How can an antibody grip a surface where acidic and basic side chains lie interspersed with aromatic rings? On the helices and loops of this site on a bacterial hydrolase, a binder has to cover greasy patches while compensating any charges it takes away from water.

Target sequence: METSEPKILFFDIGGVLLTNGWGHDSRKLAAERFGLNYDELNTLHNYIFNVFEIGNITLDEYLDTVIFNHPRDFTREDFKEFVYSRSKELPGLLQWMKEWKRDCGFRVISINNEGKELNTYRVKKFKLHECFDAFVSSCDVKMRKPDPNIFLLALGIAQARPEQCYYFDDRIFQVETAKSLGMHAYHHTSFEETKAILERIKKEISQPQ

Starting antibody variable domains: VH: EVQLQESGAELMKPGASVKISCKATGYDFEEYRMEWIKQRPGHSLEWIGEIDPPEGKLYYNEKVKGKVTFTADASSNTAYMQLSSLTSEDSAVYYCARVGFDDGYWGQGTTLTVSS VL: DIELTQSPATLSVTPGDSVSLSCRASQSIRSFLHWYQQKSHESPRLLIKYAKKLMSGIPSRFSGSGSGTDFTLSINSVETEDFGVYFCQQEYSKNPTFGGGTKLDIK

Predicted starting complex, target first:
Amino acid sequence: METSEPKILFFDIGGVLLTNGWGHDSRKLAAERFGLNYDELNTLHNYIFNVFEIGNITLDEYLDTVIFNHPRDFTREDFKEFVYSRSKELPGLLQWMKEWKRDCGFRVISINNEGKELNTYRVKKFKLHECFDAFVSSCDVKMRKPDPNIFLLALGIAQARPEQCYYFDDRIFQVETAKSLGMHAYHHTSFEETKAILERIKKEISQPQ
Amino acid sequence: EVQLQESGAELMKPGASVKISCKATGYDFEEYRMEWIKQRPGHSLEWIGEIDPPEGKLYYNEKVKGKVTFTADASSNTAYMQLSSLTSEDSAVYYCARVGFDDGYWGQGTTLTVSS
Amino acid sequence: DIELTQSPATLSVTPGDSVSLSCRASQSIRSFLHWYQQKSHESPRLLIKYAKKLMSGIPSRFSGSGSGTDFTLSINSVETEDFGVYFCQQEYSKNPTFGGGTKLDIK
């Protein structure tokens, strides 16, 4: 095949294929485990996390602001180990997509918000290269969702028109942003539901109109 | 359960190189830091360095710079420490360890003997 | 490098005695002091982290105290399984160092 234009699947990673990692639940658990004030932690986090996600500060600089702004009775290394441990594969979808992709001609590209160190870790640990042909990650492009410019950049990188593209995200606002740009966007709620949508898309593309 | 299994004892000649392995079971090696510790007979413990897979970093004690090289094989869940240009001062038991906030796990130790 | 000086070098006791082992740092290490036990022909065993945090699976007869430069490992009512060598370690600097050890012997 050929002369037809390639079909592009764009995916969020956190909350779709993997846990969110350093999300709300993880920060709450960290406060319990390390004896931190959660309200203070969360306030400082909300202040600076966007800067970390676009790659303008390192994980160490983020932690200096949010955690190590006081002397602590635990090492930075023990705390980082906890932070990284929060990244887990969600059941089913990533492994299924690695196999399913081999049977189709889709390009799979991420559009994900993630700080640089966490993004690098997750790509390596979960072997995301086996599923994804490219990553449009906020830390690398200095833009984050829901800024429409990260979606426009992703479309340019894919050399695709919005109507050729399918987008999956667990965050409704991100889905709506992609829709407003003309993409076929779907709200991810479960492996089974997203699998069914992907199978339908595969059938629709394989059938002449 | 977490276990660290080191390679067997080594008898080596001065000037040679040796590679000691540490196979992790019960957890994913790439999620946690792993340290290497040296203990010469009748002496205390000496920190050699660590592998930090989440950060993608290696740290060496300055005293062993150029002597020791850390590597790893994620597919076999195994870390390695290579010692080069062996001397009698390298005769020791070498441990790998995963020491975290709540738990510590140690290999059984690898005895290295360097003699002419 | 931060030096750790342990005392006494050897301590002979009878099971049931309570003992204290000392570790002194050459500079303040705040609470970044850890305690290990090593029995003959065995790997070290982490007992206490951060001066006073008892590790999982370690009997409650072990406790740690101190901060800054002076630290103490206490064993309340020594049992026969407690004999061996005890090492302190600092993790304040990027080059962790160990003390010379205190040997706990049966009297």
């Amino acid at each position: 095949m050929e002369t037809s234009e390639p079909k592009i699947l764009f995916f969020d990673i956190g909350g779709v294929l993997l846990t969110n990692g350093w999300g709300h639940d993880s920060r709450k658990l960290a406060a319990e485990r390390f004896g931190l004030n959660y309200d203070e932690l969360n306030t400082l986090h909300n202040y600076i996390f966007n800067v970390f996600e676009i790659g303008n500060i390192t994980l160490d600089e983020y932690l200096d602001t949010v955690i190590f702004n006081h002397p602590r009775d635990f090492t930075r290394e023990d705390f980082k180990e906890f932070v990284y441990s929060r990244s887990k594969e969600l059941p089913g979808l990533l492994q299924w997509m690695k196999e399913w992709k081999r049977d189709c001609g889709f390009r799979v590209i991420s559009i994900n918000n993630e700080g640089k160190e966490l993004n690098t870790y997750r790509v390596k640990k979960f072997k995301l290269h086996e599923c994804f042909d490219a990553f449009v990650s906020s830390c690398d492009v200095k833009m984050r969702k829901p800024d429409p410019n990260i979606f426009l950049l992703a479309l340019g990188i894919a050399q695709a028109r919005p109507e050729q593209c399918y987008y999956f995200d667990d965050r409704i606002f991100q889905v709506e942003t992609a829709k407003s740009l003309g993409m076929h966007a779907y709200h991810h709620t479960s492996f089974e539901e997203t699998k069914a949508i992907l199978e339908r898309i595969k059938k629709e593309i394989s059938q002449p109109q | 359960e977490v276990q660290l299994q080191e390679s067997g004892a080594e008898l080596m000649k001065p000037g040679a190189s040796v590679k000691i392995s540490c196979k992790a079971t019960g957890y994913d090696f790439e999620e946690y830091r792993m340290e290497w510790i040296k203990q010469r007979p009748g002496h205390s413990l000496e920190w050699i360095g660590e592998i930090d897979p989440p950060e993608g970093k290696l740290y060496y004690n300055e005293k062993v710079k150029g002597k020791v090289t850390f590597t790893a094989d994620a597919s076999s869940n195994t870390a390695y420490m290579q010692l080069s240009s062996l001397t009698s001062e390298d005769s020791a038991v070498y441990y790998c360890a995963r020491v975290g906030f709540d738990d510590g796990y140690w290999g059984q130790g690898t005895t290295l003997t360097v003699s002419s | 490098d931060i030096e750790l000086t342990q005392s006494p070098a050897t301590l002979s006791v009878t099971p049931g005695d309570s003992v204290s082992l000392s570790c002194r740092a050459s500079q303040s290490i705040r609470s970044f002091l850890h305690w290990y036990q090593q029995k003959s022909h065995e790997s070290p065993r982490l007992l206490i982290k951060y001066a006073k945090k008892l590790m999982s699976g370690i009997p409650s007869r072990f406790s740690g105290s101190g901060s800054g430069t002076d630290f103490t490992l206490s064993i309340n009512s020594v049992e026969t399984e407690d004999f061996g060598v005890y090492f302190c370690q600092q993790e304040y600097s990027k080059n962790p160092t160990f003390g010379g050890g205190t040997k706990l012997d049966i009297k």

All structures and binding effects here come from prediction, with no laboratory testing. H: and L: mark the antibody's heavy and light chains, each numbered sequentially, and unprefixed residues are the target's. Each design is compared with the parent sequence, meaning the best so far.

## Design 1

H:Glu31 forms a salt bridge with Lys125, and L:Glu91 rests against Thr75. What does H:Glu31→Leu/L:Glu91→His do to predicted affinity?

Result: It reduces it sharply. H:Leu31 lies against Tyr121 and Lys125, L:His91 has no stable contact, and H:Pro54 loses its packing on Tyr84 and Tyr121. Leucine may be a poor neighbor for the charged lysine, but either change could be responsible.

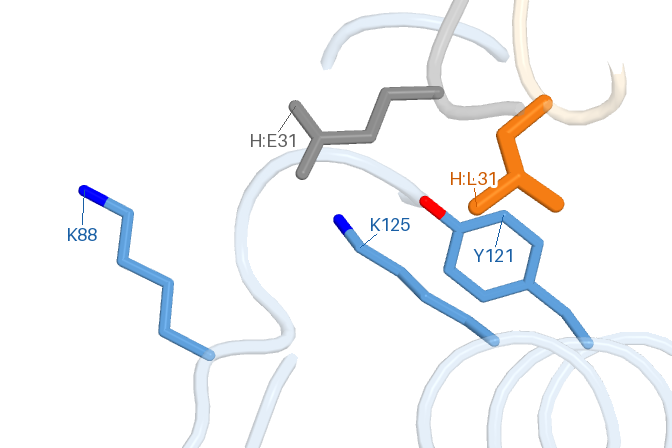
H:Glu31→Leu near Lys88, Tyr121 and Lys125, with the old side chain gray, the new one orange and target residues blue. In every panel, a dashed line is a polar contact in that particular model; the discussion ignores those that don't recur across predictions.

## Design 2

L:Lys94 has no consistent contact with the target. Does L:Lys94→Arg compromise predicted binding?

Result: No, it roughly matches the parent sequence, which stays. The arginine keeps the charge and likewise finds no lasting partner.

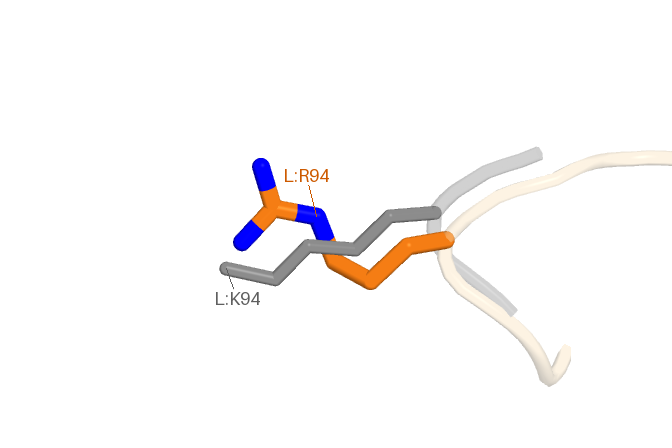
L:Lys94→Arg, with no target residue near enough to draw.

## Design 3

H:Gly56 makes no stable contact, while L:Phe32 lies against Phe74 and Thr75. Is H:Gly56→Asp/L:Phe32→Leu predicted to be beneficial, detrimental or neutral?

Result: Beneficial, and both changes enter the parent sequence. H:Asp56 forms a salt bridge with Lys124, and L:Leu32 settles against Asp73 and Phe74. The added charge pair, a better fit to the loop, or both may explain the gain.

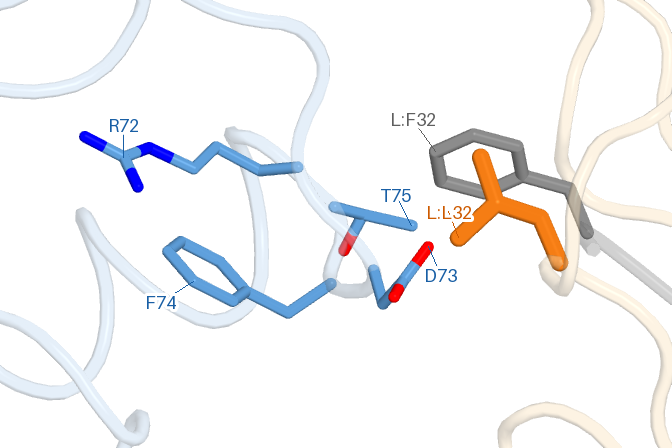
L:Phe32→Leu beside Arg72, Asp73, Phe74 and Thr75.

## Design 4

H:Tyr32 packs against Glu81, and H:Phe101 against Arg33, Phe34 and Asp78. Is predicted binding worse or better with H:Tyr32→Asp/H:Phe101→Ser?

Result: Much worse, and the antibody can no longer be placed reliably on the target. Replacing two rings with small polar groups probably removes substantial packing, though their shares cannot be separated here.

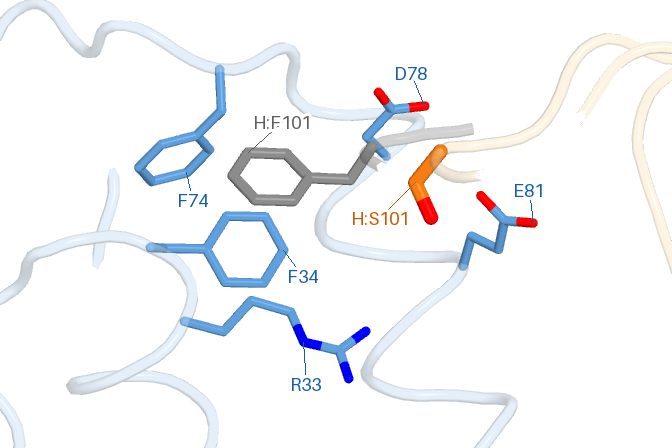
H:Phe101→Ser with Arg33, Phe34, Phe74, Asp78 and Glu81.

## Design 5

H:Glu55 touches Lys80 and Tyr84, making a salt bridge to the first and a hydrogen bond to the second. Does predicted binding rise after H:Glu55→Gly?

Result: No, it stays about flat, and the glutamate is kept. Glycine only grazes Tyr84, while L:Arg30 trades a hydrogen bond to the Arg72 backbone for a salt bridge with Asp73. The glutamate's bonds may barely repay the cost of shedding water.

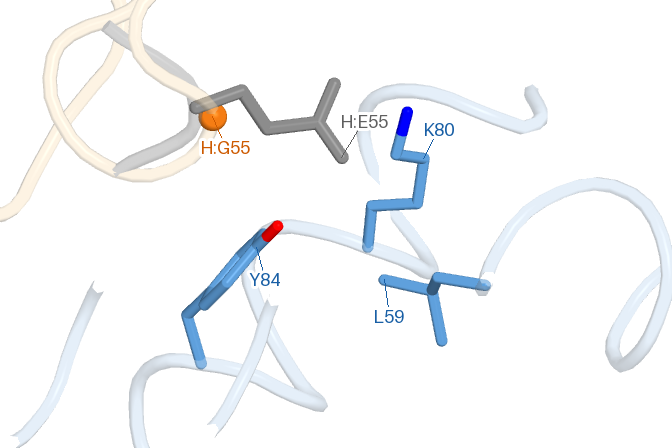
H:Glu55→Gly near Leu59, Lys80 and Tyr84.

## Design 6

H:Glu55 still engages Lys80 and Tyr84. L:Tyr50 covers Asp73, Phe74 and Thr75 and hydrogen-bonds to Thr75 and Asp78. With H:Glu55→Pro/L:Tyr50→Ala, would predicted binding suffer?

Result: Yes, severely. H:Pro55 has no lasting contact, and L:Ala50 reaches only Asp73. Since glycine is tolerated at H:55, the lost tyrosine is the likelier cause, although proline could also distort its loop.

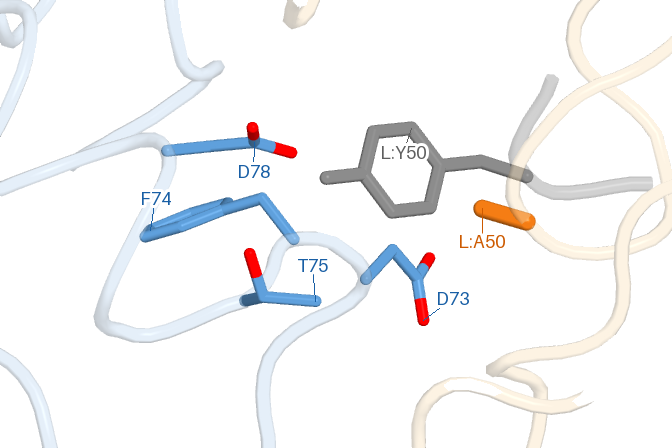
L:Tyr50→Ala facing Asp73, Phe74, Thr75 and Asp78.

## Design 7

H:Tyr32 rests on Glu81, and the framework residue L:Lys49 forms a salt bridge with Asp78. How does H:Tyr32→Ile/L:Lys49→Gln affect predicted affinity?

Result: It lowers it greatly. H:Ile32 still touches Glu81, but L:Gln49 loses hold of the target. A new salt bridge from H:Arg98 to Glu81 evidently cannot make up for the missing ring, the missing charge, or both.

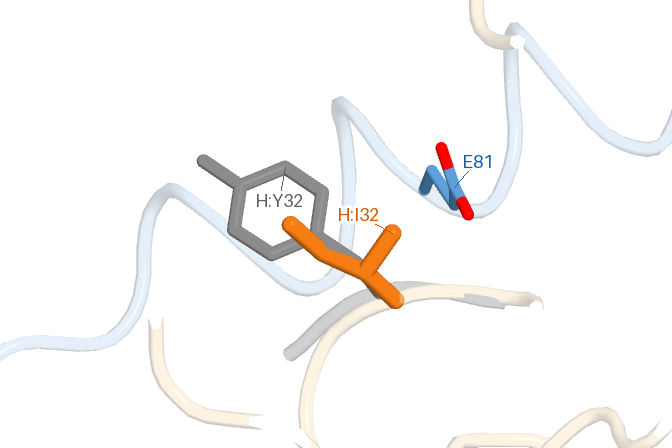
H:Tyr32→Ile beside Glu81.

## Design 8

H:Gly100 just brushes Asp78 and Glu81, and L:Lys94 has no stable partner. Does H:Gly100→Ser/L:Lys94→Arg compromise predicted binding?

Result: No, it is an improvement, and both changes join the parent sequence. H:Ser100 hydrogen-bonds to Glu81, and L:Arg94 now forms a salt bridge with Glu77. The arginine alone was neutral in an earlier parent, which suggests that the serine contributes, perhaps in concert with it.

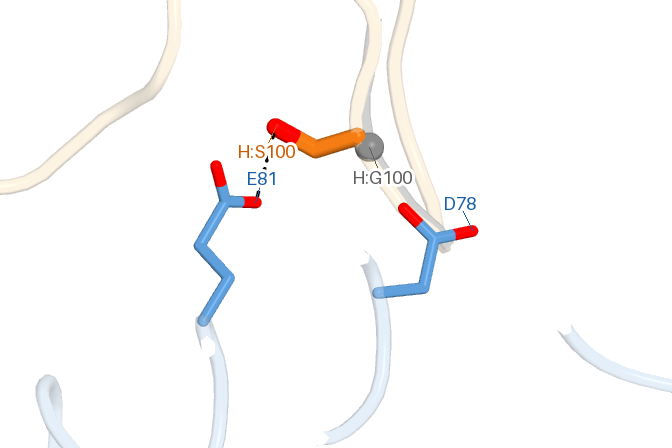
H:Gly100→Ser near Asp78 and Glu81.

## Design 9

H:Pro53 makes only glancing contact with Lys124. Which label fits the prediction for H:Pro53→Ile: beneficial, detrimental or neutral?

Result: Beneficial, so the parent sequence takes the isoleucine. It has no consistent target contact, and the contacts do not explain the gain. Removing proline may let the loop adopt a more suitable shape.

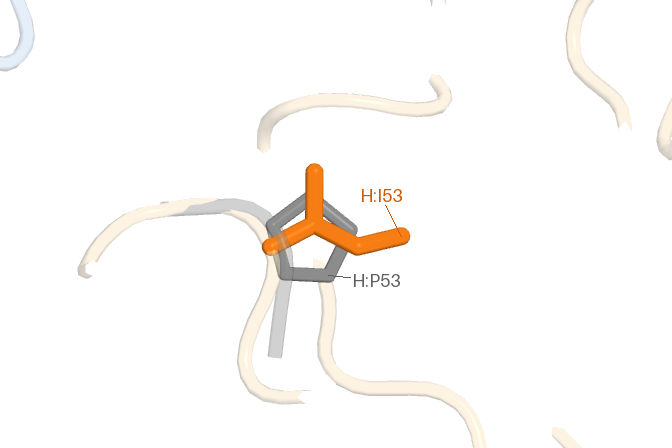
H:Pro53→Ile, with no target residue within drawing range.

## Design 10

H:Glu31 now touches Ser85 and forms salt bridges with Lys88 and Lys125, while L:Glu91 rests on Thr75. Is modelled binding worse or better with H:Glu31→Thr/L:Glu91→Ala?

Result: Neither, and the parent sequence stands. H:Thr31 keeps the Ser85 contact and hydrogen-bonds to Tyr121 and Lys125, plausibly making up for the salt bridges. L:Ala91 scarcely reaches Thr75, so that contact appears dispensable.

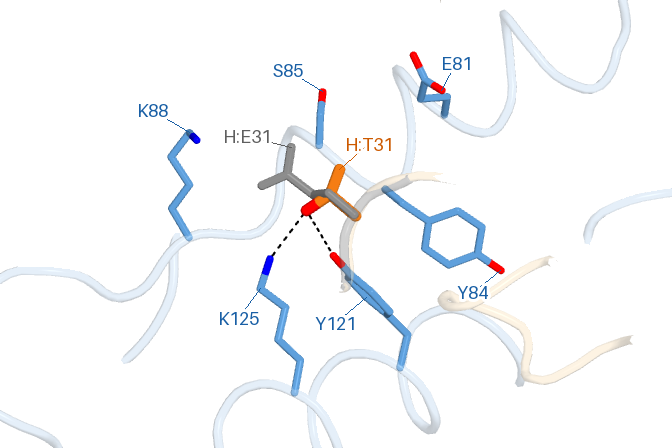
H:Glu31→Thr among Glu81, Tyr84, Ser85, Lys88, Tyr121 and Lys125.

## Design 11

H:Glu30 lies against Lys125, and H:Glu31 touches Ser85 and pairs with Lys88 and Lys125. Does computed binding rise after H:Glu30→Asp/H:Glu31→Thr?

Result: No, it stays about level, and neither change is kept. The shorter H:Asp30 only skims Tyr121 and Lys125, while H:Thr31 touches Ser85 and hydrogen-bonds to Tyr121. This edge seems to accept several polar arrangements.

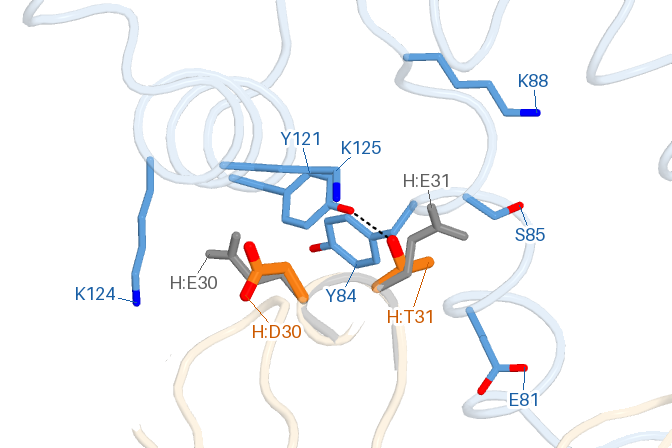
H:Glu30→Asp/H:Glu31→Thr with Glu81, Tyr84, Ser85, Lys88, Tyr121, Lys124 and Lys125.

## Design 12

L:Arg30 rests on Pro71 and hydrogen-bonds to the Arg72 backbone, while L:Leu32 touches Asp73 and Phe74. Would predicted binding suffer with L:Arg30→Tyr/L:Leu32→Met?

Result: Yes, it would. L:Tyr30 finds no stable contact, and L:Met32 shifts to Phe74 and Thr75. The loop may need the arginine's reach and charge, or may fit leucine better than methionine.

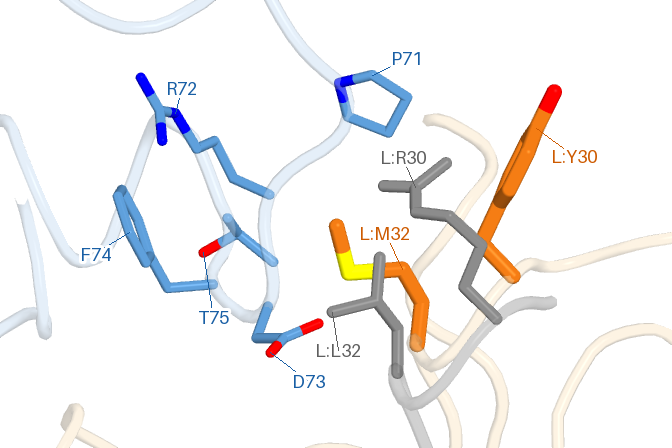
L:Arg30→Tyr/L:Leu32→Met along Pro71, Arg72, Asp73, Phe74 and Thr75.

## Design 13

H:Leu58 makes no lasting contact with the target. What does H:Leu58→Pro do to predicted affinity?

Result: It leaves it about the same, and leucine stays. Proline also remains off the target, which probably explains the tolerance. Elsewhere, H:Ser100 loses its hydrogen bond to Glu81 and L:Arg30 switches to a salt bridge with Asp73, with no evident net cost.

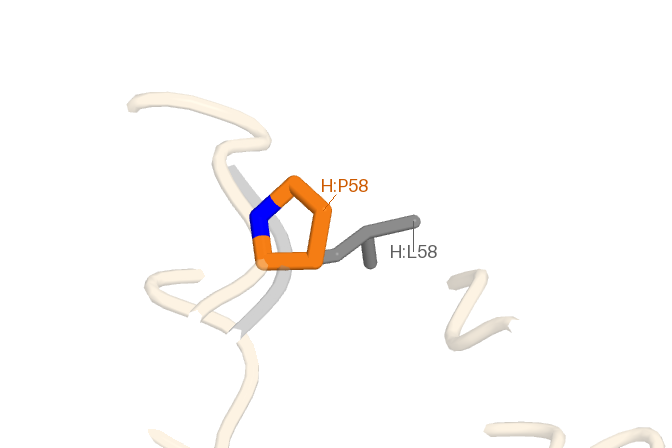
H:Leu58→Pro, with no target residue close enough to show.

## Design 14

H:Glu31 touches Ser85 and pairs with Lys88 and Lys125, while L:Arg94 now only brushes Glu77. Does H:Glu31→Arg/L:Arg94→His compromise predicted binding?

Result: Yes, heavily. H:Arg31 retains only the Ser85 contact, and L:His94 has no stable partner. A positive charge facing two lysines is the likely problem, though the histidine may contribute.

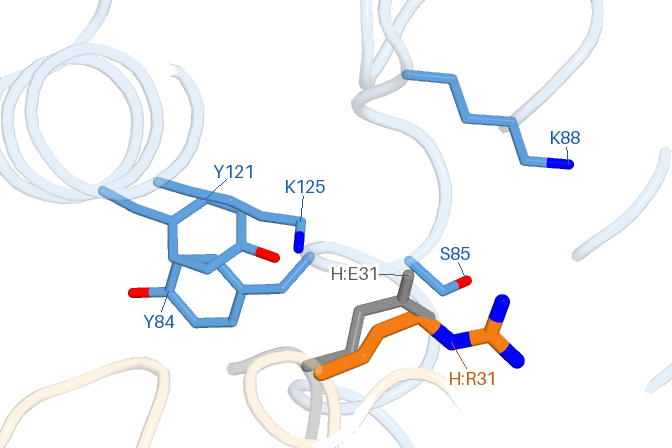
H:Glu31→Arg near Tyr84, Ser85, Lys88, Tyr121 and Lys125.

## Design 15

H:Tyr32 packs against Glu81. Is H:Tyr32→Asp on its own expected to be beneficial, detrimental or neutral?

Result: Strongly detrimental. The aspartate puts a negative charge against Glu81, and both H:Arg33 and H:Ser100 lose hydrogen bonds to that residue. Repulsion and the loss of the ring probably act together, and this change could account for much of the loss in design 4.

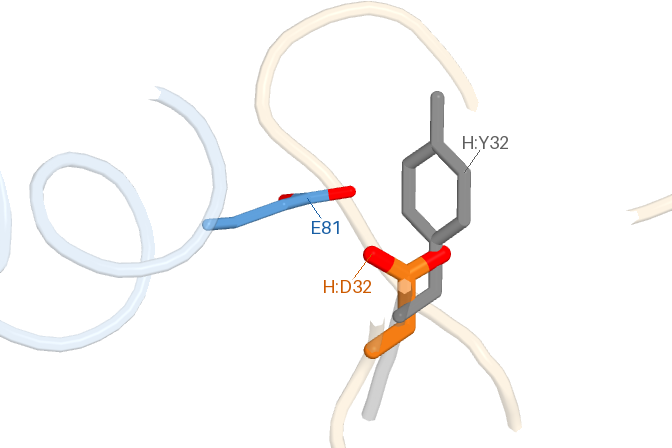
H:Tyr32→Asp next to Glu81.

## Design 16

H:Glu31 lies against Ser85, with salt bridges to Lys88 and Lys125. Is predicted binding worse or better with H:Glu31→Thr alone?

Result: Neither; it is about unchanged, and the glutamate remains. Threonine touches Ser85 and hydrogen-bonds to Tyr121 and Lys125, so a neutral polar group can apparently stand in for the charge.

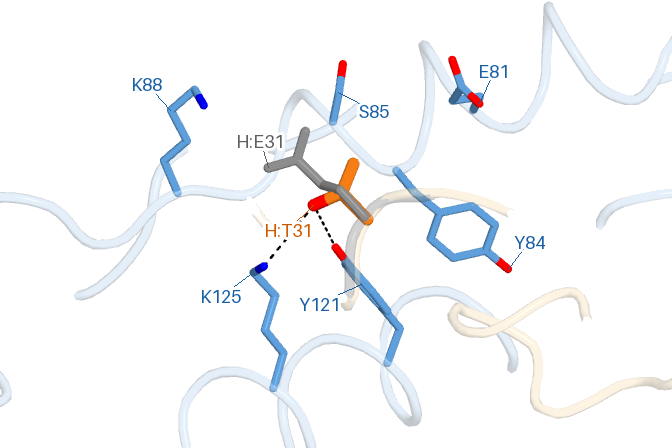
H:Glu31→Thr surrounded by Glu81, Tyr84, Ser85, Lys88, Tyr121 and Lys125.

## What the target wants

The best overall is design 9, which has a confidently modelled interface and is predicted to bind far better than the start. It carries H:Pro53→Ile/H:Gly56→Asp/H:Gly100→Ser/L:Phe32→Leu/L:Lys94→Arg.

Final sequence: VH: EVQLQESGAELMKPGASVKISCKATGYDFEEYRMEWIKQRPGHSLEWIGEIDIPEDKLYYNEKVKGKVTFTADASSNTAYMQLSSLTSEDSAVYYCARVSFDDGYWGQGTTLTVSS VL: DIELTQSPATLSVTPGDSVSLSCRASQSIRSLLHWYQQKSHESPRLLIKYAKKLMSGIPSRFSGSGSGTDFTLSINSVETEDFGVYFCQQEYSRNPTFGGGTKLDIK

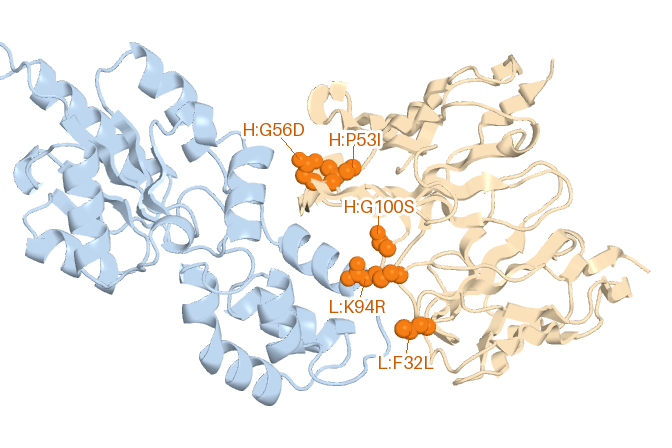
The final complex, with the target pale blue, the antibody pale orange and side chains that differ from the start as orange spheres.

The predictions favor positive and hydrogen-bonding groups around the acidic run of Glu77, Asp78 and Glu81, supplied by H:Arg33, L:Lys49 and H:Ser100. They also favor aromatic rings: H:Tyr32 against Glu81, H:Phe101 against Arg33 and Phe34, and L:Tyr50 across Asp73 to Thr75, with its hydroxyl available for hydrogen bonds. Of these rings, only H:Tyr32 is tested by a single change. H:Asp102 pairs with Arg33 and H:Pro54 packs on Tyr84 and Tyr121, though neither is varied.

Along the loop from Pro71 to Phe74, the models prefer L:Arg30 with L:Leu32. Facing Lys88 and Lys125, H:31 does equally well as glutamate or threonine, and isoleucine is favored over proline at H:53 despite making no steady contact. H:55, H:58 and L:91 show some latitude.

The clearest thing to avoid is an acid at H:32, next to Glu81. Paired changes also caution against a positive or greasy side chain at H:31, shrinking H:Phe101 or L:Tyr50, and removing the charge of L:Lys49.